Reading the interface of a nanobody and a calponin-homology domain protein

The target, a calponin-homology (CH) domain-containing protein from Hexacorallia: MTDSLPTTQNTKLKIGAKWDDEVVSDVCAWITKMTGDSLAHGDQDEFAKSLKTGTTLCKLANAIQPGVIKKPHLNPGKMGFKMMENIGWFVNFIKSYGVQEEYIFVTVDLYEKRNVWGVVLALRALKDKVAEKSG

The starting nanobody: EVQLVESGGGLVQAGESLRLSCAASGSTSSIYAMGWYRQPPGKQREGVAAITRRDEIDYAESVKGRFAISKANAKNTVYLQMNSLRPEDTAVYYCKVWSTLGDYWGQGTQVTVSS

The predicted pose of the binder on its target:
């Protein structure tokens, strides 16, 4: 079979190894430690909902580098552009903090749940960068 | 890539109206929301209005009831109808796009409201 199921190896590399509960749990525990905010992360939807307002992300940025986000929208209510603004400020922060370009996500990756796993990877990369700079 | 072309800025008297347009081109299928920001003289840039692909609309409190955002999907264009203009609405107005390829900004168009 040339369709002879290269799937065992290729499938794992191409489609199967996205959501890793241990990685997500570790990232969420770190964020809770840094911000005091609890994150639901039983699945991708719950994780994305926990972060959708961008408030926890702005708090995380300011916990890492005090004052880097000057006036975060901590109570955006249901105002979508305030939520997207929070997320965008966080994305700009992690770029300037030195997170590698391949881990940078865009606002709609989180806000529209286009690539929630990519958001997890960015947060892990940020955690590693913080540890690296702390020595 | 997404390119943005803004138009419609100018000088008007208080109480008059103005309509801004922002046309997007390029990878327009990637766009999830479009909106308007403004930067008043000597102040930080602030959000004015946004509209999502699903027609969810947000306004800044200071412009509710006076400004209306709308879109023409066939033209990939967002509009800002600004009514009952006040001197404090004087600012450079920027178009913004949120997309799967990133966030994109227009170059801005000046709106000046004389008293």
């Amino acid at each position: 079979m040339t369709d002879s199921l290269p799937t065992t190896q290729n499938t794992k590399l191409k489609i199967g190894a996205k959501w890793d509960d241990e990685v997500v749990s570790d990232v969420c525990a770190w964020i809770t430690k840094m911000t005091g905010d609890s994150l639901a992360h039983g699945d991708q939807d719950e994780f994305a909902k926990s972060l959708k307002t961008g408030t926890t992300l702005c708090k995380l940025a300011n916990a890492i580098q005090p004052g880097v986000i000057k006036k975060p929208h901590l109570n955006p209510g249901k105002m979508g552009f305030k939520m997207m603004e929070n997320i965008g400020w966080f994305v700009n922060f992690i770029k300037s903090y030195g997170v590698q370009e391949e881990y940078i996500f865009v606002t709609v990756d989180l806000y529209e749940k286009r690539n929630v796993w990519g958001v997890v990877l960015a947060l892990r990369a940020l955690k590693d960068k913080v540890a690296e700079k702390s020595g | 890539e997404v390119q943005l072309v803004e138009s419609g800025g100018g000088l008007v008297q208080a109480g008059e109206s103005l309509r801004l347009s922002c046309a997007a081109s390029g990878s327009t299928s990637s766009i999830y929301a479009m909106g308007w920001y403004r930067q008043p003289p000597g102040k930080q840039r602030e959000g004015v209005a946004a509209i999502t692909r699903r027609d969810e609309i947000d306004y800044a409190e200071s412009v509710k009831g006076r400004f209306a955002i709308s879109k023409a999907n066939a033209k990939n264009t967002v509009y800002l109808q600004m009514n009952s203009l006040r001197p404090e609405d004087t600012a450079v107005y920027y178009c913004k796009v949120w997309s799967t390829l990133g966030d994109y900004w227009g170059q801005g168009t000046q709106v000046t409201v004389s008293s």

The site is largely helical, with hydrophobic target residues F81, M84 and V108 alongside charged E85, E112 and R114. Initially, binder Y32 in CDR1 lies against target V108, E112 and R114, binder A50 and D58 in CDR2 meet target F81, and binder W98 and D103 in CDR3 meet target T107. Numbering is sequential along each chain and follows no antibody scheme. All structures and binding outcomes here are computed, not measured.

The starting design is our first baseline. What do A50S and R54N do to it?

Prediction: Modelled binding is stronger, and this mutant becomes the baseline. Binder S50 stays against target F81, while N54 gives up a faint contact with target E112. Binder D58 also loses its hydrogen bond to the target F81 backbone, so the contacts offer no clear reason for the gain.

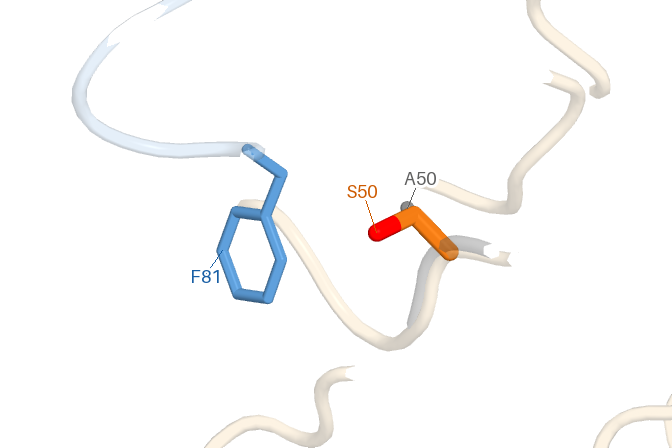
A50S beside target F81, with the old side chain gray, the new one orange and the target blue. Dashes in these pictures mark polar contacts in a single prediction; only those that persist from model to model count as bonds in the text.

How does a mutant with Y32W and S99A fare?

Prediction: Computed affinity decreases sharply. Binder Y32 had settled against target M84, V108, Y111 and E112, hydrogen-bonding to E112. Tryptophan meets only target V108 and R114, suggesting that its larger ring fits poorly. In CDR3, A99 grazes target V106 and V108 as serine did.

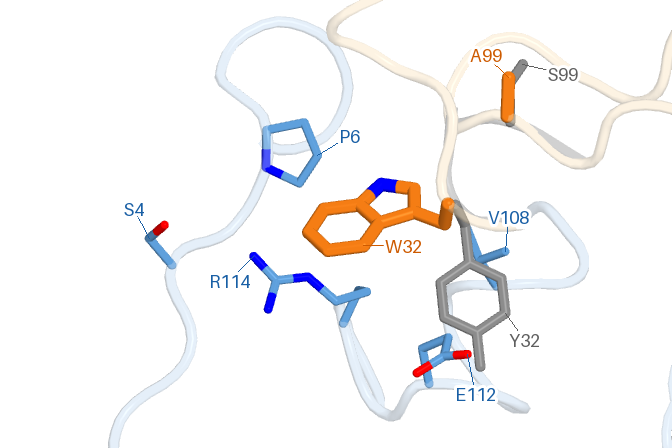
Y32W and S99A near target V108, E112 and R114, with the old binder overlaid on the new pose.

What about Y32F with S99N?

Prediction: Binding is predicted to be much weaker. Lacking the hydroxyl, binder F32 loses the hydrogen bond to target E112, and it also leaves target Y111, although binder A33 gains target M84. Binder N99 remains peripheral. Either substitution could be responsible.

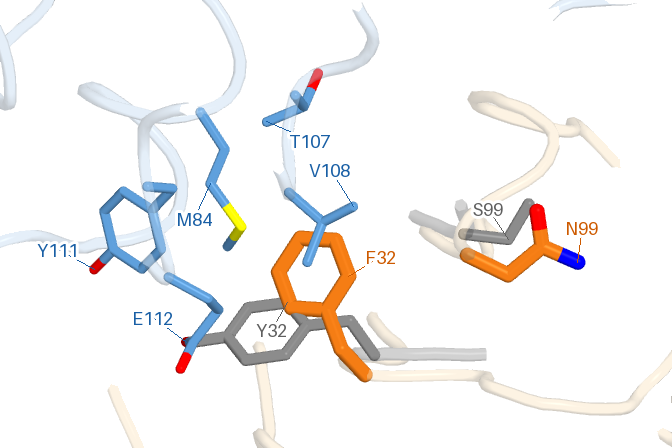
Y32F and S99N near target M84, V108, Y111 and E112, with the old binder overlaid on the new pose.

What follows from exchanging two rings, with Y32H and W98Y?

Prediction: Expected affinity is about the same, and the baseline stays. Binder H32 meets only target V108 and R114, while Y98 keeps target M84 and T107 but loses F81. A new contact between binder A33 and target M84 may compensate in part.

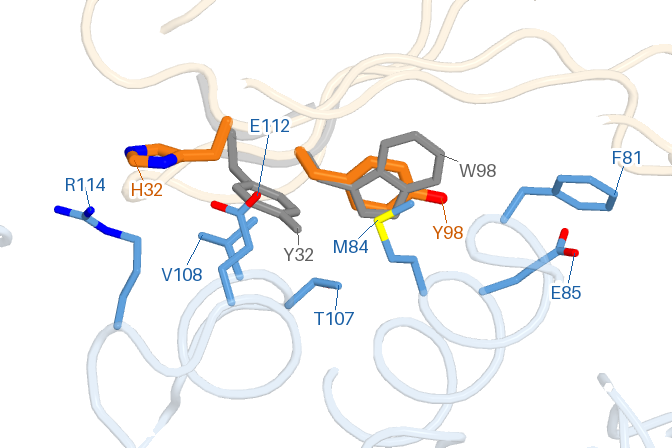
Y32H and W98Y near target F81, M84, V108 and R114, with the old binder overlaid on the new pose.

How do D58F and S99T affect binding?

Prediction: Modelled binding weakens greatly. Binder F58 lies against target M79, G80 and F81, but its ring cannot make aspartate's hydrogen bond to the G80 backbone. That loss may matter, though binder T99, still skimming target V106 and V108, could contribute.

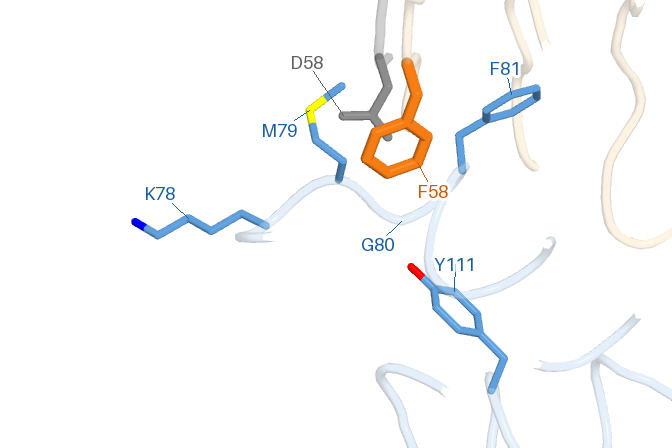
D58F near target M79, G80 and F81.

What if D58F comes with W98V instead?

Prediction: There is a large decrease in predicted affinity. The bond to target G80 disappears again, and the small binder V98 keeps target M84 and T107 without reaching F81. Both F58 mutants suggest that hydrophobic contact is a poor replacement for that bond, but neither isolates it.

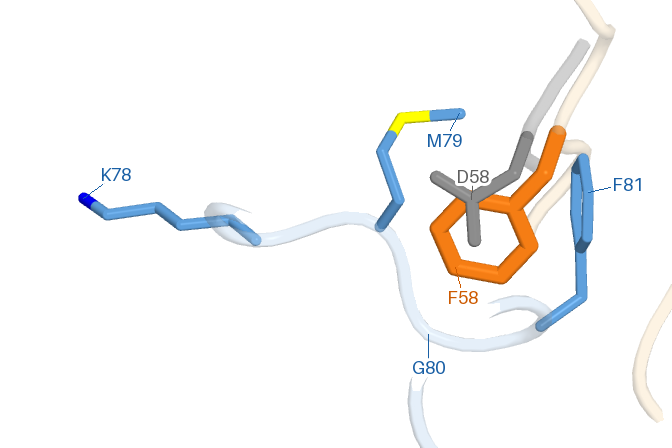
D58F beside target K78, M79, G80 and F81.

What happens with S50Y and T100D?

Prediction: Computed binding is far weaker. Binder Y50 spreads from target F81 to G80 and M84, while binder D58 loses its packing against F81, perhaps through crowding. In CDR3, D100 trades threonine's packing against target V108 and R114 for a salt bridge to R114. New contacts need not add up to a better interface.

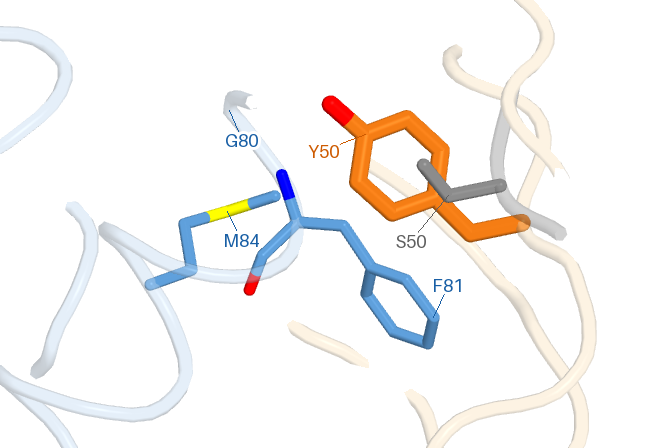
S50Y near target G80, F81 and M84.

Where do Y32F and N54Y take the design?

Prediction: Affinity is predicted to increase, and both substitutions enter the baseline. Binder F32 keeps target M84, V108, Y111 and E112, so tyrosine's hydrogen bond appears dispensable when the ring stays seated. Binder Y54 brushes target E112, where asparagine had no lasting contact. The contrast with the earlier Y32F mutant suggests that the accompanying substitution matters.

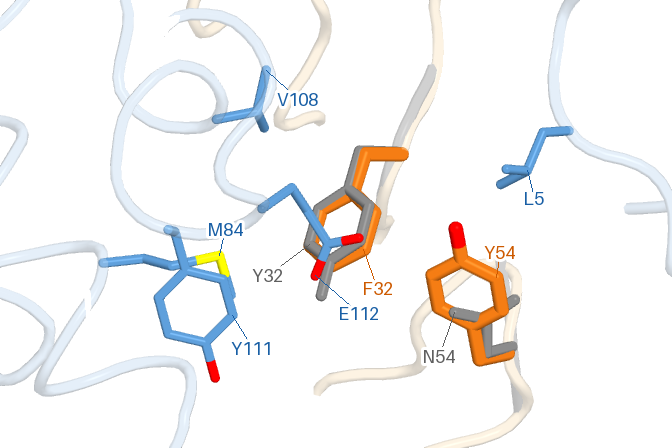
Y32F and N54Y near target M84, V108, Y111 and E112, with the old binder overlaid on the new pose.

What comes of changing CDR3 with S99D and D103G?

Prediction: Expected binding is much weaker. Binder D103 had hydrogen-bonded to target T107, and glycine has no side chain to do so, while D99 adds charge where serine bordered target V106 and V108. Either might hurt, but the mutant cannot be placed reliably, so its contacts are unknown.

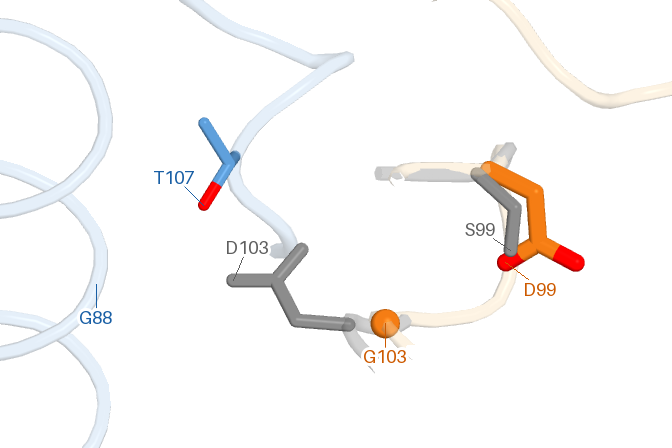
D103G and S99D with target G88 and T107.

And F32L combined with D103Y?

Prediction: Modelled affinity falls steeply. Again the binding geometry is uncertain. The substitutions remove the ring that lay against target M84, V108, Y111 and E112 and the carboxylate that bonded to target T107, and both are plausible costs.

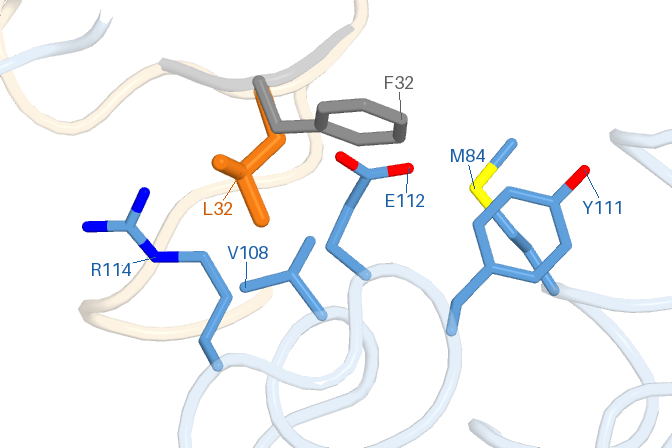
F32L near target M84, V108, Y111 and E112, with the mutant overlaid on the earlier design's pose.

How does the interface respond to R53H and D58E in CDR2?

Prediction: Computed binding is weaker. Binder H53 removes a positive charge near target R114, and E58 bonds to the backbone of target F81 as well as G80. These look helpful, but binder F32 loses target M84 and Y111, and binder T100 loses target V108, which may outweigh them.

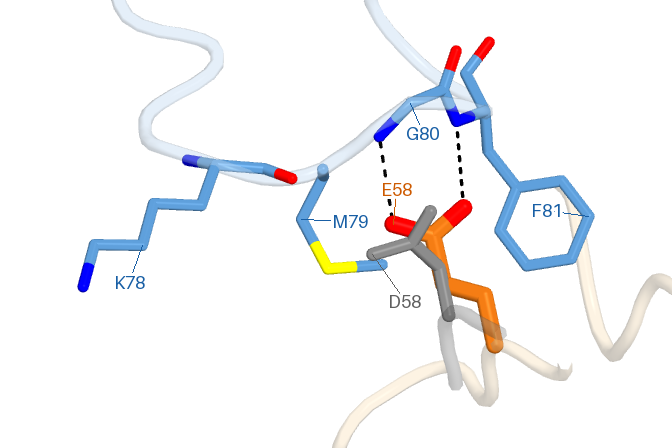
D58E beside target K78, M79, G80 and F81.

What is the effect of F32L with D58N?

Prediction: Expected affinity decreases greatly. Binder L32 keeps target V108 and E112 and adds R114, but loses M84 and Y111. Binder N58 adds a backbone hydrogen bond to target K78, while binder W98 parts from target F81. Leucine may be unable to span the patch as a flat ring does.

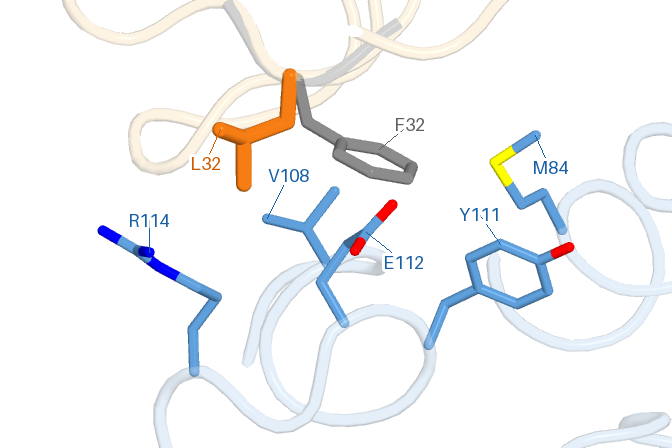
F32L near target M84, V108, Y111, E112 and R114.

What does S50Y do alongside L101P?

Prediction: Much weaker binding is predicted. Binder Y50 again reaches target G80, F81 and M84, and P101 in CDR3 grazes target V106 as leucine did. Framework Y37 gains a hydrogen bond to target E85, but binder W98 loses target F81 and binder T100 loses target V108. Bulk at position 50 may displace neighbours, or proline may distort the loop.

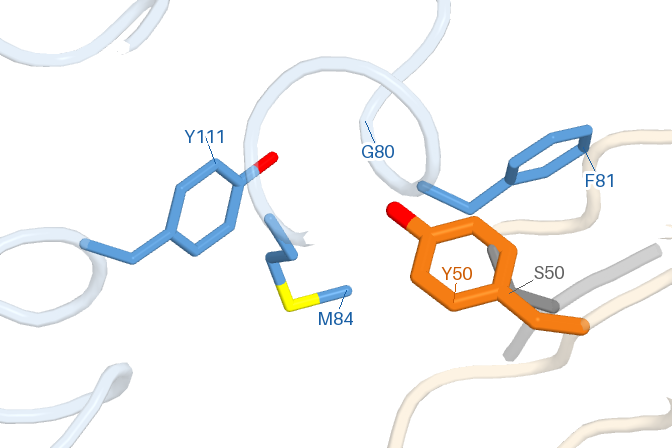
S50Y near target G80, F81, M84 and Y111.

How about R53S with W98Y?

Prediction: Computed affinity drops a long way. Binder S53 removes the like charge near target R114, but Y98 loses target F81 and the binder shifts. Its F32 exchanges target M84 and Y111 for R114, and its T100 leaves target V108. Since an earlier mutant tolerated W98Y, context or the loss of binder R53 probably matters.

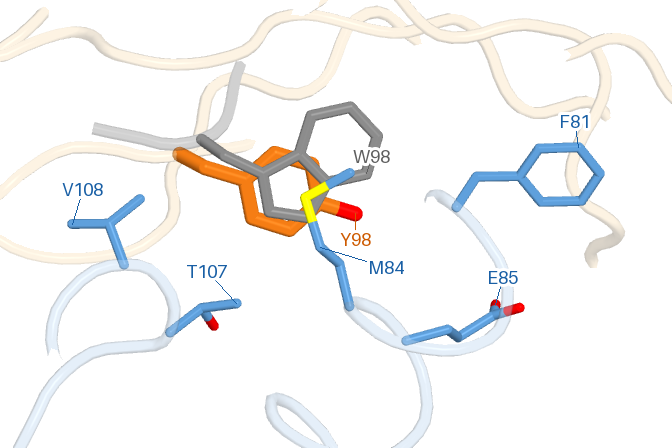
W98Y near target F81, M84 and T107.

What results from T52E and R53H?

Prediction: Modelled binding is far weaker. In CDR2, previously unengaged position 52 now touches and hydrogen-bonds to target Y111, but brings negative charge near target E112. Binder H53 makes no stable contact, F32 loses target M84 and W98 loses target F81. Repulsion and disturbed packing may both contribute.

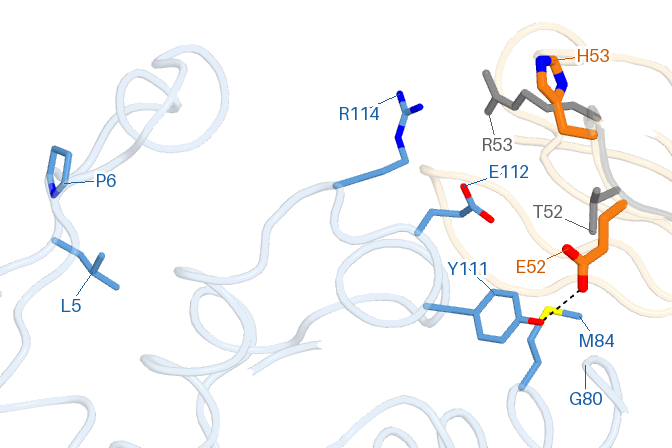
T52E and R53H near target M84, Y111, E112 and R114.

What do T28V in CDR1 and E56D in CDR2 bring?

Prediction: Expected affinity increases, making this mutant the baseline. Neither position holds a contact with the target before or after. Binder R53 no longer sits close to target R114, which may ease repulsion, but direct contacts do not explain the gain.

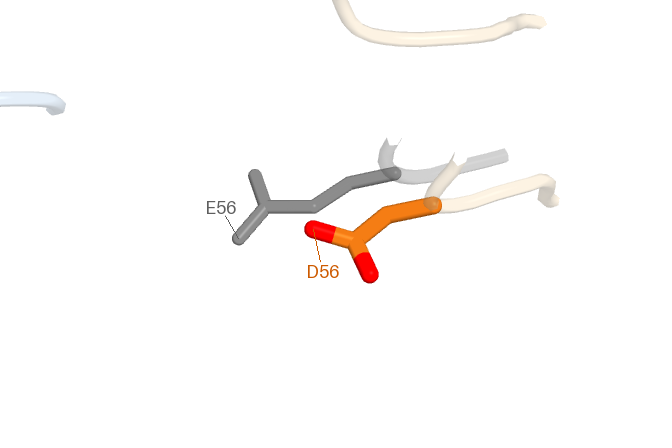
E56D, with no target residue near enough to draw.

How does a mutant carrying S50A and Y54R compare?

Prediction: Binding is computed to be much weaker. Binder A50 still meets target F81, R54 turns a faint contact with target E112 into a salt bridge, and D58 gains a bond to the target F81 backbone. The contacts do not explain the loss, though it mirrors the first mutant, which replaced A50 and R54.

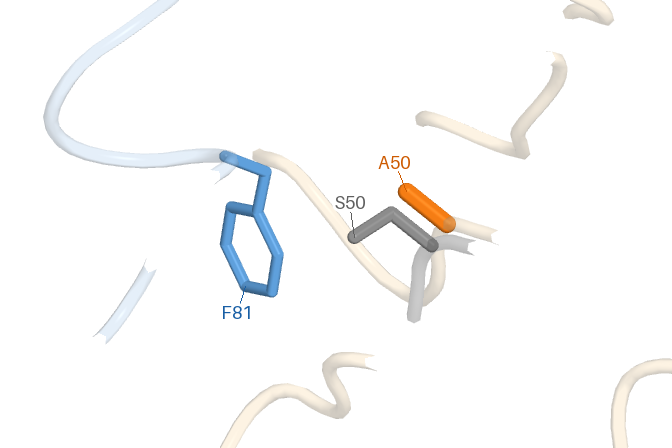
S50A beside target F81.

The best design overall carries T28V, Y32F, A50S, R54Y and E56D. Its predicted binding is far stronger than that of the starting design, and its interface is modelled with confidence.

Its sequence: EVQLVESGGGLVQAGESLRLSCAASGSVSSIFAMGWYRQPPGKQREGVASITRYDDIDYAESVKGRFAISKANAKNTVYLQMNSLRPEDTAVYYCKVWSTLGDYWGQGTQVTVSS

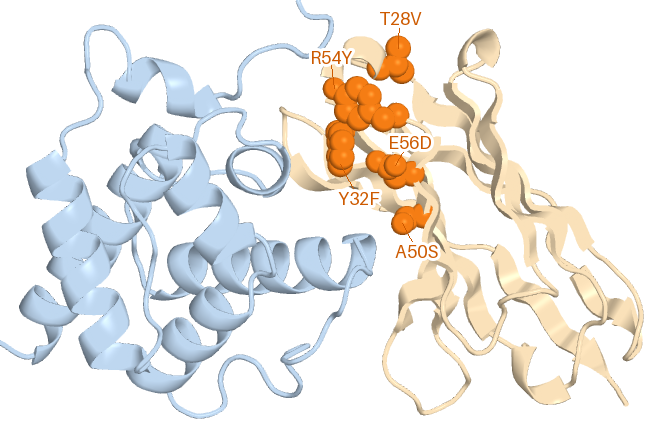
The final complex, with the target pale blue, the binder pale orange and side chains that differ from the start as orange spheres.

The predictions favor a binder that covers the target's hydrophobic residues with flat rings: F32 against target M84, V108 and Y111, with E112 alongside, and W98 against target F81, M84 and T107. They favor a small serine at binder position 50 beside target F81, and aspartates at 58 and 103 to hydrogen-bond with the target G80 backbone and T107. Around these, binder Y37 meets target E85, R53 meets target L5, and T100 meets target L5 and V108.

Because substitutions came in pairs, individual lessons remain inferences. On the binder, the predictions argue against leucine or tryptophan at 32, bulky rings at 50 or 58, glutamate at 52, arginine at 54, and replacing R53, S99 or D103. In general, they favor keeping the existing packing intact over adding a salt bridge or hydrogen bond.